User: The target is an SRPBCC family protein from Roseobacteraceae.

Target sequence: MTKTSASVSFATHIDAPLDAVRAAVHDPAWSNWIPFLKSDTCHGDTAGSARVCVMAHPDPQLDGYELRETIVENDRDTGRFGYAIKNPPFPVENLGGVVTTEQTDNGVLAIWTAHFDADPAVLEEIRPMMVQSYHAAFQGLESHANKA

Starting antibody Fv, numbered sequentially along each chain: VH: DVQLQESGPSLVKPSQTLSLTCSVTGDSITLFERSWIRKFPGNRLEYMGYVASEESTQYNPSLKSRISITRDTSKNQYYLDLNSVTTEDTATYYCANKGVLYWGQGTLVTVSA VL: DIVLTQSPATLSVTPGNSVSLSCRASQSVESSLHWYQQKSHESPRLLIKYGSQRVSGIPSRFRGRGRGTRFRLSINSVETEDFGMYFCQQDFEDPLTFGGGTKLEIK

Folding the sequences together gives this model.
């Protein structure tokens, strides 16, 4: 089998002020609102900065996994935060993602898009896990943003 | 519960190919890279390599011309082939996932005429 | 290849005393350094991952620390079941490598 380019997205409207949502997203310490992160260590908040995220997961193979990341973009004015992962926990290549936020009449539209290269069988197994994770993360983001 | 079990011959003659099977239960081999590690007499460990997919492998450079790691996802098994063995390849062979959280029990393979 | 140098090669200790084992990497591995125990006739067992994260079920007397090139594994109040081989292993870059091991034996 040959690895192919893949993309997984999840979008939802968040019922919270845009400024509060963007304050959380554009702070690289995402463990503050993401339920599947135990902790993080951030070495800056600009493109090129390193971030280490420690996973929380019921599978022992993933629990405590230390994701080594590079921030690719962090533009609060346009509502874009991008990252790349050097050591994916699955057999994928070129793993990265972008979270965007935009004010709409229905609340803040938040979109999490991941991109990577994977074998089709790997993609089929991880796609629903990623969607569920992004859904849970945006629920945490809404709760966090409303506490501020 | 994740279990890994090595199987294959315990004695191989020099110049032959050493072939081992790792049977995995309680986990799909699709999601995590699957590896082979060996322990020589004298307690030295060597990471031999891993397979992530049929076209994605990483091998220890010291073994690159002799090693092949493959998998069969329908049987949830993966395999080691080590060609042209010598007595220096006598070791206990372990299968493990790349994160090395789960190890098989190990199988001693002796290379002897 | 990243070389991991473990010291001492052998450490003799009376049960109840505490020990510290060293692992030095030939280049920075950041936190990607893991510790294993292997007793006679057993498979290796992961004790500490990422320098300091104790694996579930591992007794609290095992503690890891370090980052970059220097790592230590401490065992407070060694118990008779702790005797055996201890290995460090890096997965910062391929090929993954192990240290040469430290043998912890009864004095």
């Amino acid at each position: 089998m040959t690895k192919t380019s893949a993309s997984v997205s999840f979008a939802t409207h968040i019922d919270a002020p845009l400024d509060a949502v963007r304050a959380a997203v554009h702070d690289p310490a995402w463990s503050n609102w993401i339920p599947f992160l135990k902790s993080d260590t951030c070495h800056g908040d600009t493109a090129g900065s390193a971030r280490v995220c420690v996973m929380a997961h019921p599978d022992p193979q993933l629990d405590g996994y230390e994701l080594r990341e590079t921030i690719v973009e962090n533009d609060r004015d346009t509502g874009r935060f991008g990252y790349a992962i050097k050591n994916p926990p699955f057999p994928v290549e070129n793993l990265g993602g972008v979270v965007t936020t935009e004010q709409t009449d229905n609340g803040v539209l938040a979109i999490w898009t991941a991109h990577f290269d994977a074998d089709p069988a790997v993609l089929e197994e991880i796609r629903p896990m990623m969607v569920q994770s992004y859904h849970a993360a945006f629920q945490g983001l809404e709760s966090h943003a409303n506490k501020a | 519960d994740v279990q890994l079990q090595e199987s294959g011959p315990s004695l191989v003659k020099p110049s032959q190919t050493l072939s081992l099977t790792c049977s995995v239960t309680g986990d799909s081999i699709t999601l995590f890279e699957r590896s082979w590690i060996r322990k020589f007499p004298g307690n030295r460990l060597e990471y031999m390599g891993y397979v992530a997919s049929e076209e994605s492998t990483q091998y220890n450079p010291s073994l690159k011309s002799r090693i092949s790691i493959t998998r069969d996802t329908s049987k949830n098994q993966y395999y080691l082939d080590l060609n042209s063995v010598t007595t220096e390849d006598t070791a206990t062979y372990y299968c493990a996932n790349k994160g090395v959280l789960y190890w098989g029990q190990g199988t001693l393979v002796t290379v002897s005429a | 290849d990243i070389v991991l140098t473990q010291s001492p090669a052998t450490l003799s200790v009376t049960p109840g005393n505490s020990v510290s084992l060293s692992c030095r990497a030939s280049q920075s591995v950041e936190s990607s350094l893991h510790w294993y125990q292997q007793k006679s006739h057993e498979s290796p067992r992961l004790l500490i991952k990422y320098g300091s994260q104790r694996v579930s079920g591992i007794p609290s007397r095992f503690r890891g620390r370090g980052r970059g090139t220097r790592f230590r594994l401490s065992i407070n109040s060694v118990e008779t079941e702790d005797f055996g081989m201890y290995f460090c292993q890096q997965d910062f870059e391929d090929p993954l490598t192990f240290g040469g091991g430290t043998k912890l034996e009864i004095k």

All structures and binding effects here are computed, not measured.

Imagine a variant with heavy E54A, heavy S56N and light Q53R. How does its affinity compare?

Reply: Its predicted affinity is lower, so the starting design remains the incumbent. Light Q53 hydrogen-bonds to target E66 and the G64 backbone, whereas arginine forms a salt bridge with E66 and rests against target V54. Heavy N56 leans more fully on target K3, and heavy position 54 has no stable contact either way. Elsewhere, heavy T30 loses its contact with target E125. These mixed changes single out no cause.

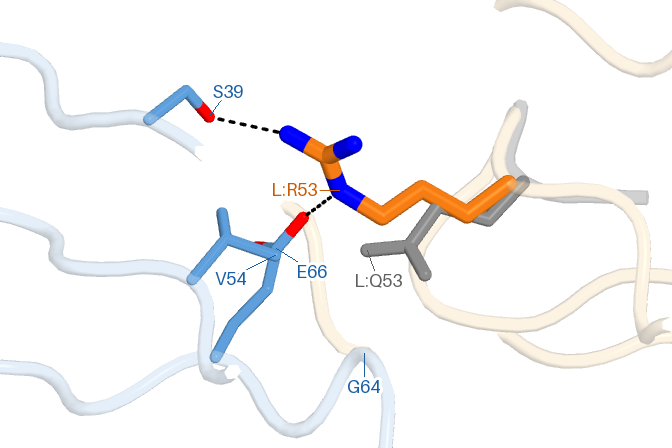
Light Q53R near target V54, G64 and E66, with the old side chain gray, the new one orange and target residues blue. These views use one predicted model apiece and draw its polar contacts as dashes; only those that persist from model to model count as bonds in the text.

User: Are heavy L31K and Y102N with light Y50R and F92D likely to strengthen binding?

Reply: No, they are predicted to weaken it greatly. In the incumbent, heavy L31 lies against target F90 and E125, heavy Y102 against target Q61, light Y50 against target Y65 and E66, and light F92 against target R68. The variant has no reliable pose, so blaming the loss of aromatic packing is only an inference.

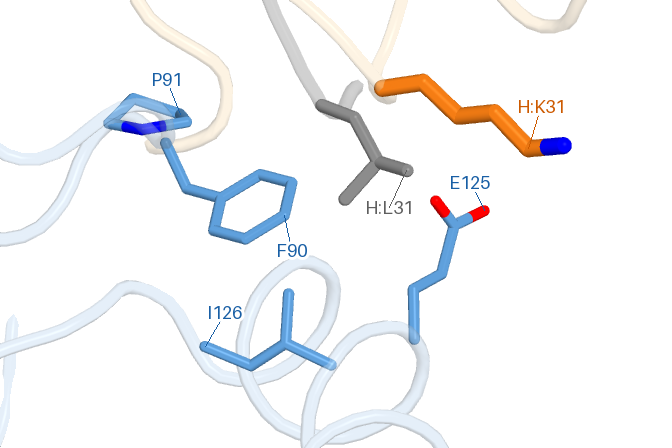
Heavy L31K, overlaid on the incumbent's pose, near target F90, P91 and E125.

User: How should heavy F32Y and G99P with light Q53R rank against the incumbent?

Reply: Far below it, by prediction. Heavy F32 nestles against target Q61, L62 and F90, heavy G99 has no lasting contact, and light Q53 bonds to target G64 and E66. The new side chains cannot be placed with confidence, so contacts leave this drop unexplained.

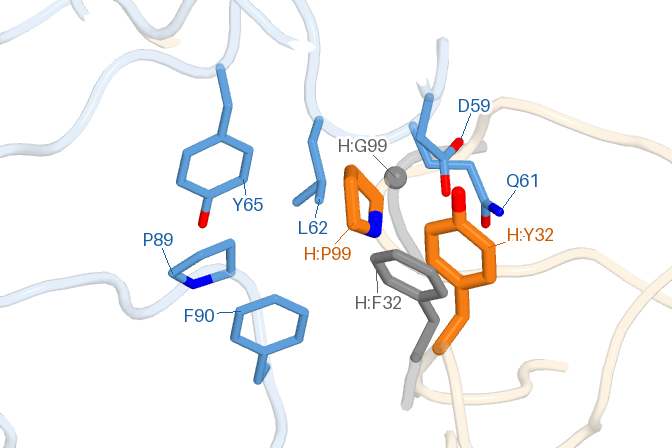
Heavy F32Y and G99P, overlaid on the incumbent's pose, near target Q61, L62, Y65 and F90.

User: I only have budget for variants that improve binding. Does heavy L31R, E33V and Y102P with light S31V qualify?

Reply: It doesn't; computed binding falls steeply, and the pose is uncertain. Light S31V removes the hydroxyl that bonds to target E66, and heavy Y102P removes the aromatic ring beside target Q61. Either could matter, as could changing heavy L31 and E33, which both border target F90.

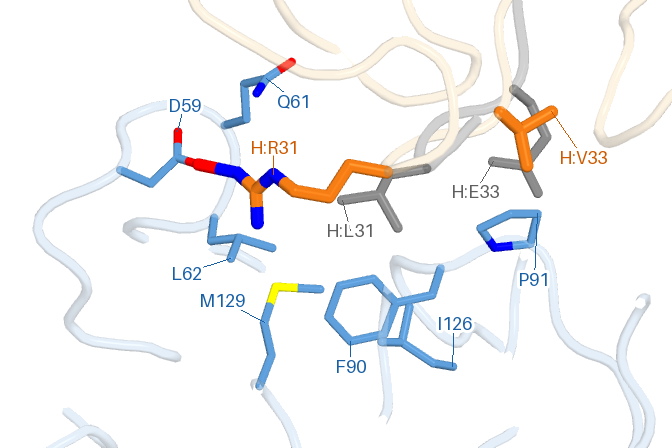
Heavy L31R and E33V near target F90, P91 and M129.

User: Do heavy F32Y, A52K and Q58E with light Q53R hold the target more firmly?

Reply: No, much less firmly in the prediction, with no dependable pose. Besides revisiting heavy F32 and light Q53, this changes heavy A52, which grazes target P91, and heavy Q58, which has no consistent partner. A long, charged lysine might fit poorly beside that proline, but its effect is not isolated.

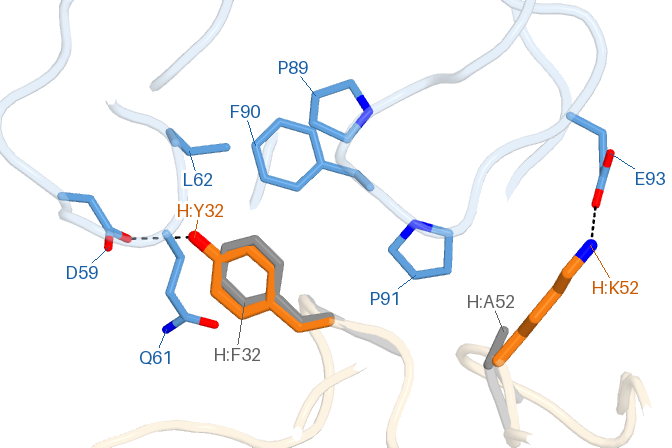
Heavy F32Y and A52K near target Q61, F90, P91 and E93.

User: Suppose the incumbent gains heavy L101Q and light E30Q, S31R and Y50L. How does affinity compare?

Reply: It is expected to be far lower. Heavy L101 sits against target P60 and Q61, light E30 skims target R68, light S31 bonds to target E66, and light Y50 covers target Y65 and E66. Arginine could in principle pair with E66, but no trustworthy pose supports that, and the lost packing may outweigh it.

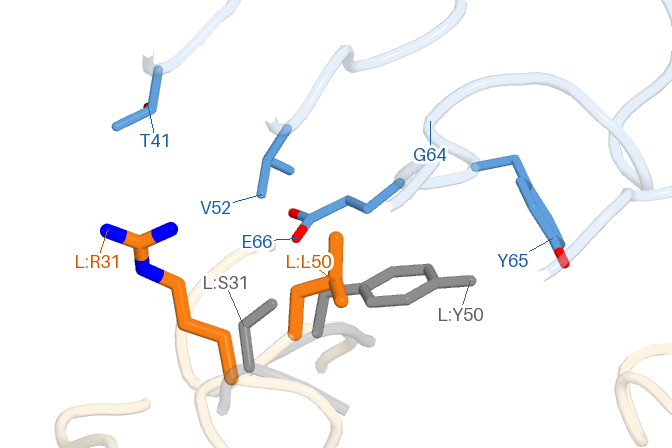
Light Y50L and S31R, overlaid on the incumbent's pose, near target G64, Y65 and E66.

User: Is binding likely to strengthen with heavy F32N and Y102G plus light F92Y?

Reply: No, modelled binding weakens sharply, and no clear pose emerges. Both heavy substitutions strip away rings that flank target Q61, plausibly leaving its loop poorly supported. Light F92Y keeps a ring at the position facing target R68, though its own effect is unknown.

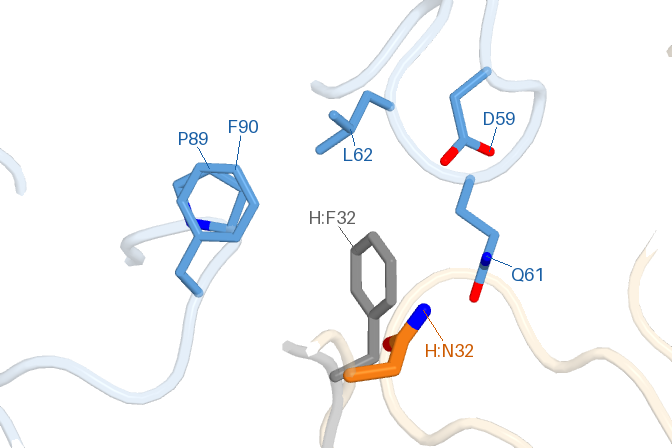
Heavy F32N, overlaid on the incumbent's pose, near target Q61, L62 and F90.

User: Where does a variant with heavy D27E, S28E, L31F and F32L rank?

Reply: Far below the incumbent in predicted binding. Heavy E27 keeps the hydrogen bond to target Q61 but lies near target D59, while heavy E28 approaches target E125, suggesting repulsion between acids. Heavy F31 meets target M129 instead of F90 and E125. Heavy L32 keeps target Q61 but loses L62 and F90, so poorer hydrophobic coverage may contribute too.

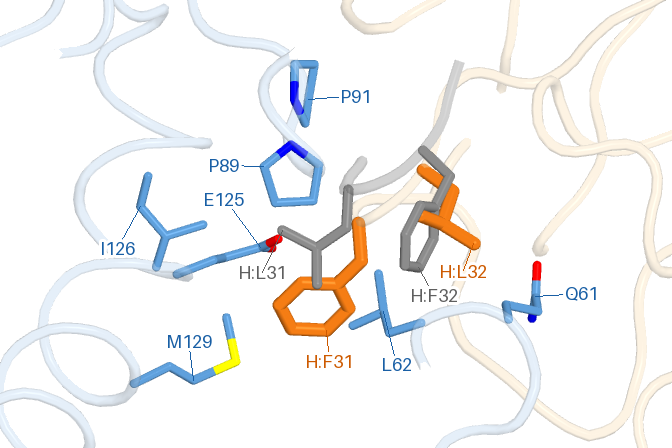
Heavy L31F and F32L near target Q61, L62, E125 and M129.

User: Do heavy S28Q, S53P and N97Q earn a place in my budget?

Reply: They don't; predicted binding drops a long way. Heavy S28 only brushes target E125, but heavy S53 and N97 hydrogen-bond to target D119 and Q61, respectively. Proline has no hydroxyl, and glutamine's extra length may misplace the amide, although without a settled pose this is conjecture.

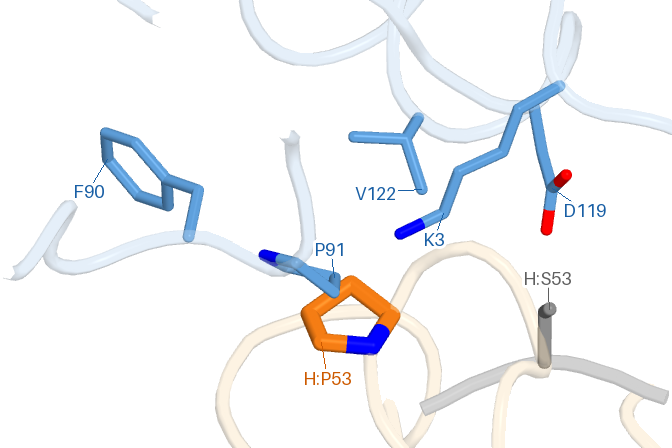
Heavy S53P, overlaid on the incumbent's pose, near target P91, D119 and V122.

User: I'm curious whether heavy S28V, L31I and F32I with light F92L give a firmer hold.

Reply: No, the computed hold is much looser, with the pose unresolved. The incumbent's rings against target Q61, L62, F90 and R68 give way to branched aliphatic chains, and both heavy S28 and L31 change beside target E125. All the replacements are hydrophobic, which suggests that hydrophobicity without suitable shape is insufficient.

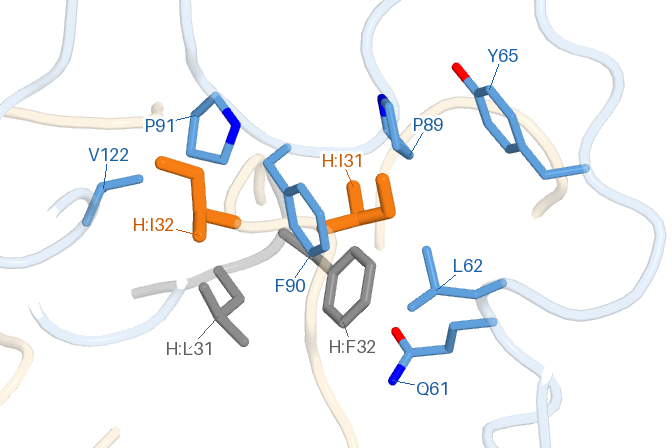
Heavy F32I and L31I, overlaid on the incumbent's pose, near target Q61, L62 and F90.

User: Picture a variant differing only by heavy S28V, T30L and Y102F. What happens to affinity?

Reply: It is predicted to be much lower. Heavy S28 and T30 lose their hydroxyls near target E125, as does heavy Y102 beside target Q61. None has an evident hydrogen bond to the target in the incumbent, and the variant's placement is doubtful, so the contacts don't explain so large a fall.

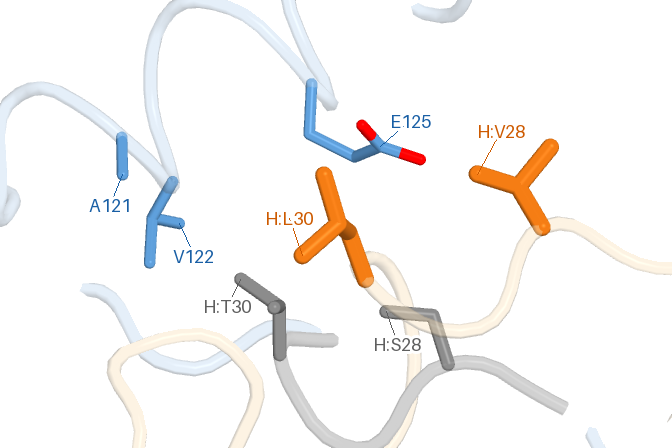
Heavy T30L and S28V near target A121, V122 and E125.

User: Are heavy T30L, E33Y and G99P with light Q53R likely to strengthen binding?

Reply: Yes, predicted binding improves, and this variant becomes the incumbent. Where heavy E33 hardly reaches target F90 and P91, tyrosine packs against both and hydrogen-bonds to the target backbone at F90 and V92. A ring with a polar tip plausibly suits this nonpolar patch better than a carboxylate. Heavy P99 gains contact with target Y65, heavy L30 shifts from target E125 to A121, and light R53 again trades its predecessor's hydrogen bonds for packing on target V54 and a salt bridge with E66.

Meanwhile, heavy L31 loses target F90, and heavy S53 loses its bond to target D119. Only heavy E33Y is absent from the earlier, poorer variants, but the combinations differ, so it cannot take sole credit.

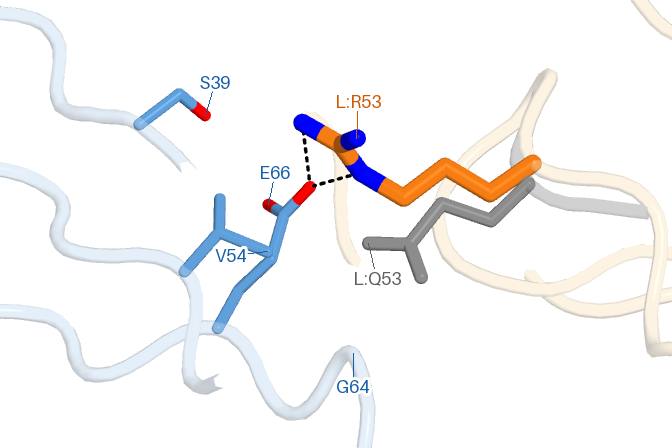
Light Q53R near target S39, V54, G64 and E66.

User: How should heavy L31R, F32Y and L101V rank against this incumbent?

Reply: Above it in predicted binding, so all three are carried forward. Heavy L31 merely rests on target E125, whereas arginine forms a salt bridge with it and lays its long chain against target F90 and M129. Heavy Y32 keeps target Q61 and L62, reaches F90 and adds a hydrogen bond to D59. The smaller heavy V101 retains target Q61 but gives up P60, which heavy Y102 now touches, and heavy L30 gains target V122.

Adding polar bonds while preserving packing may explain the gain. Heavy L31R and F32Y also occur in far poorer variants, so their value seems to depend on the surrounding residues.

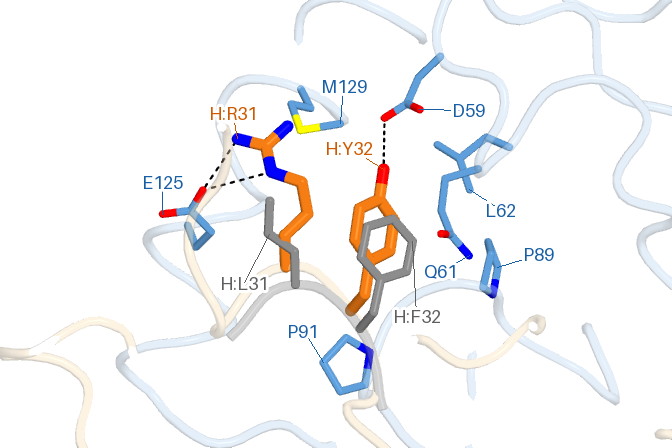
Heavy F32Y and L31R near target D59, Q61, L62, E125 and M129.

User: On the same budget, does heavy Y32T, Y33A and S53M qualify?

Reply: It doesn't; expected binding falls heavily, and no convincing pose remains. Threonine and alanine probably cannot replace the tyrosines' packing across target Q61, L62, F90 and P91, or reach their hydrogen-bond partners. Methionine also adds bulk where heavy S53 meets target D119.

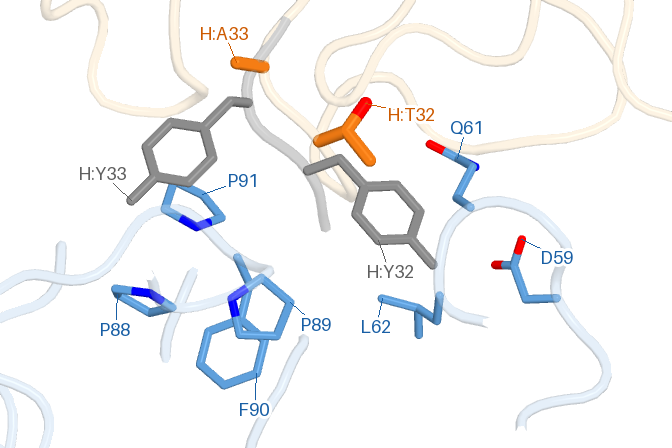
Heavy Y32T and Y33A near target D59, Q61, F90 and P91.

User: Which design is best overall, and what does this target want from a binder?

Reply: The best carries heavy T30L, L31R, F32Y, E33Y, G99P and L101V with light Q53R, and is predicted to bind far better than the start.

Its sequence: VH: DVQLQESGPSLVKPSQTLSLTCSVTGDSILRYYRSWIRKFPGNRLEYMGYVASEESTQYNPSLKSRISITRDTSKNQYYLDLNSVTTEDTATYYCANKPVVYWGQGTLVTVSA VL: DIVLTQSPATLSVTPGNSVSLSCRASQSVESSLHWYQQKSHESPRLLIKYGSRRVSGIPSRFRGRGRGTRFRLSINSVETEDFGMYFCQQDFEDPLTFGGGTKLEIK

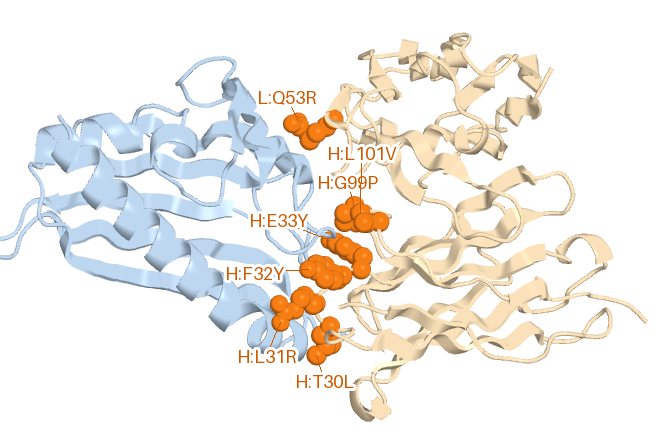
The final complex, with the target pale blue, the binder pale orange and side chains that differ from the start as orange spheres.

The predictions favor tyrosines at heavy 32 and 33, combining packing and hydrogen bonds on the target loops around Q61 and F90. Beside them, they favor leucine at heavy 30 against the target helix at A121 and V122, and arginine at heavy 31 opposite target E125. Heavy N97, P99, V101 and Y102 surround target Q61 with an amide and close-fitting, largely nonpolar side chains. On the light chain, the S31 hydroxyl, Y50 ring and R53 charge engage target E66, while light F92 lies against target R68.

They disfavor variants that put extra acid near target D59 and E125, remove the ring at heavy 32, or replace heavy Y102 or light S31, Y50 or F92. Since no substitution appears alone, these preferences apply to combinations: heavy F32Y and G99P with light Q53R fare very poorly on the starting design, yet all belong to the best one.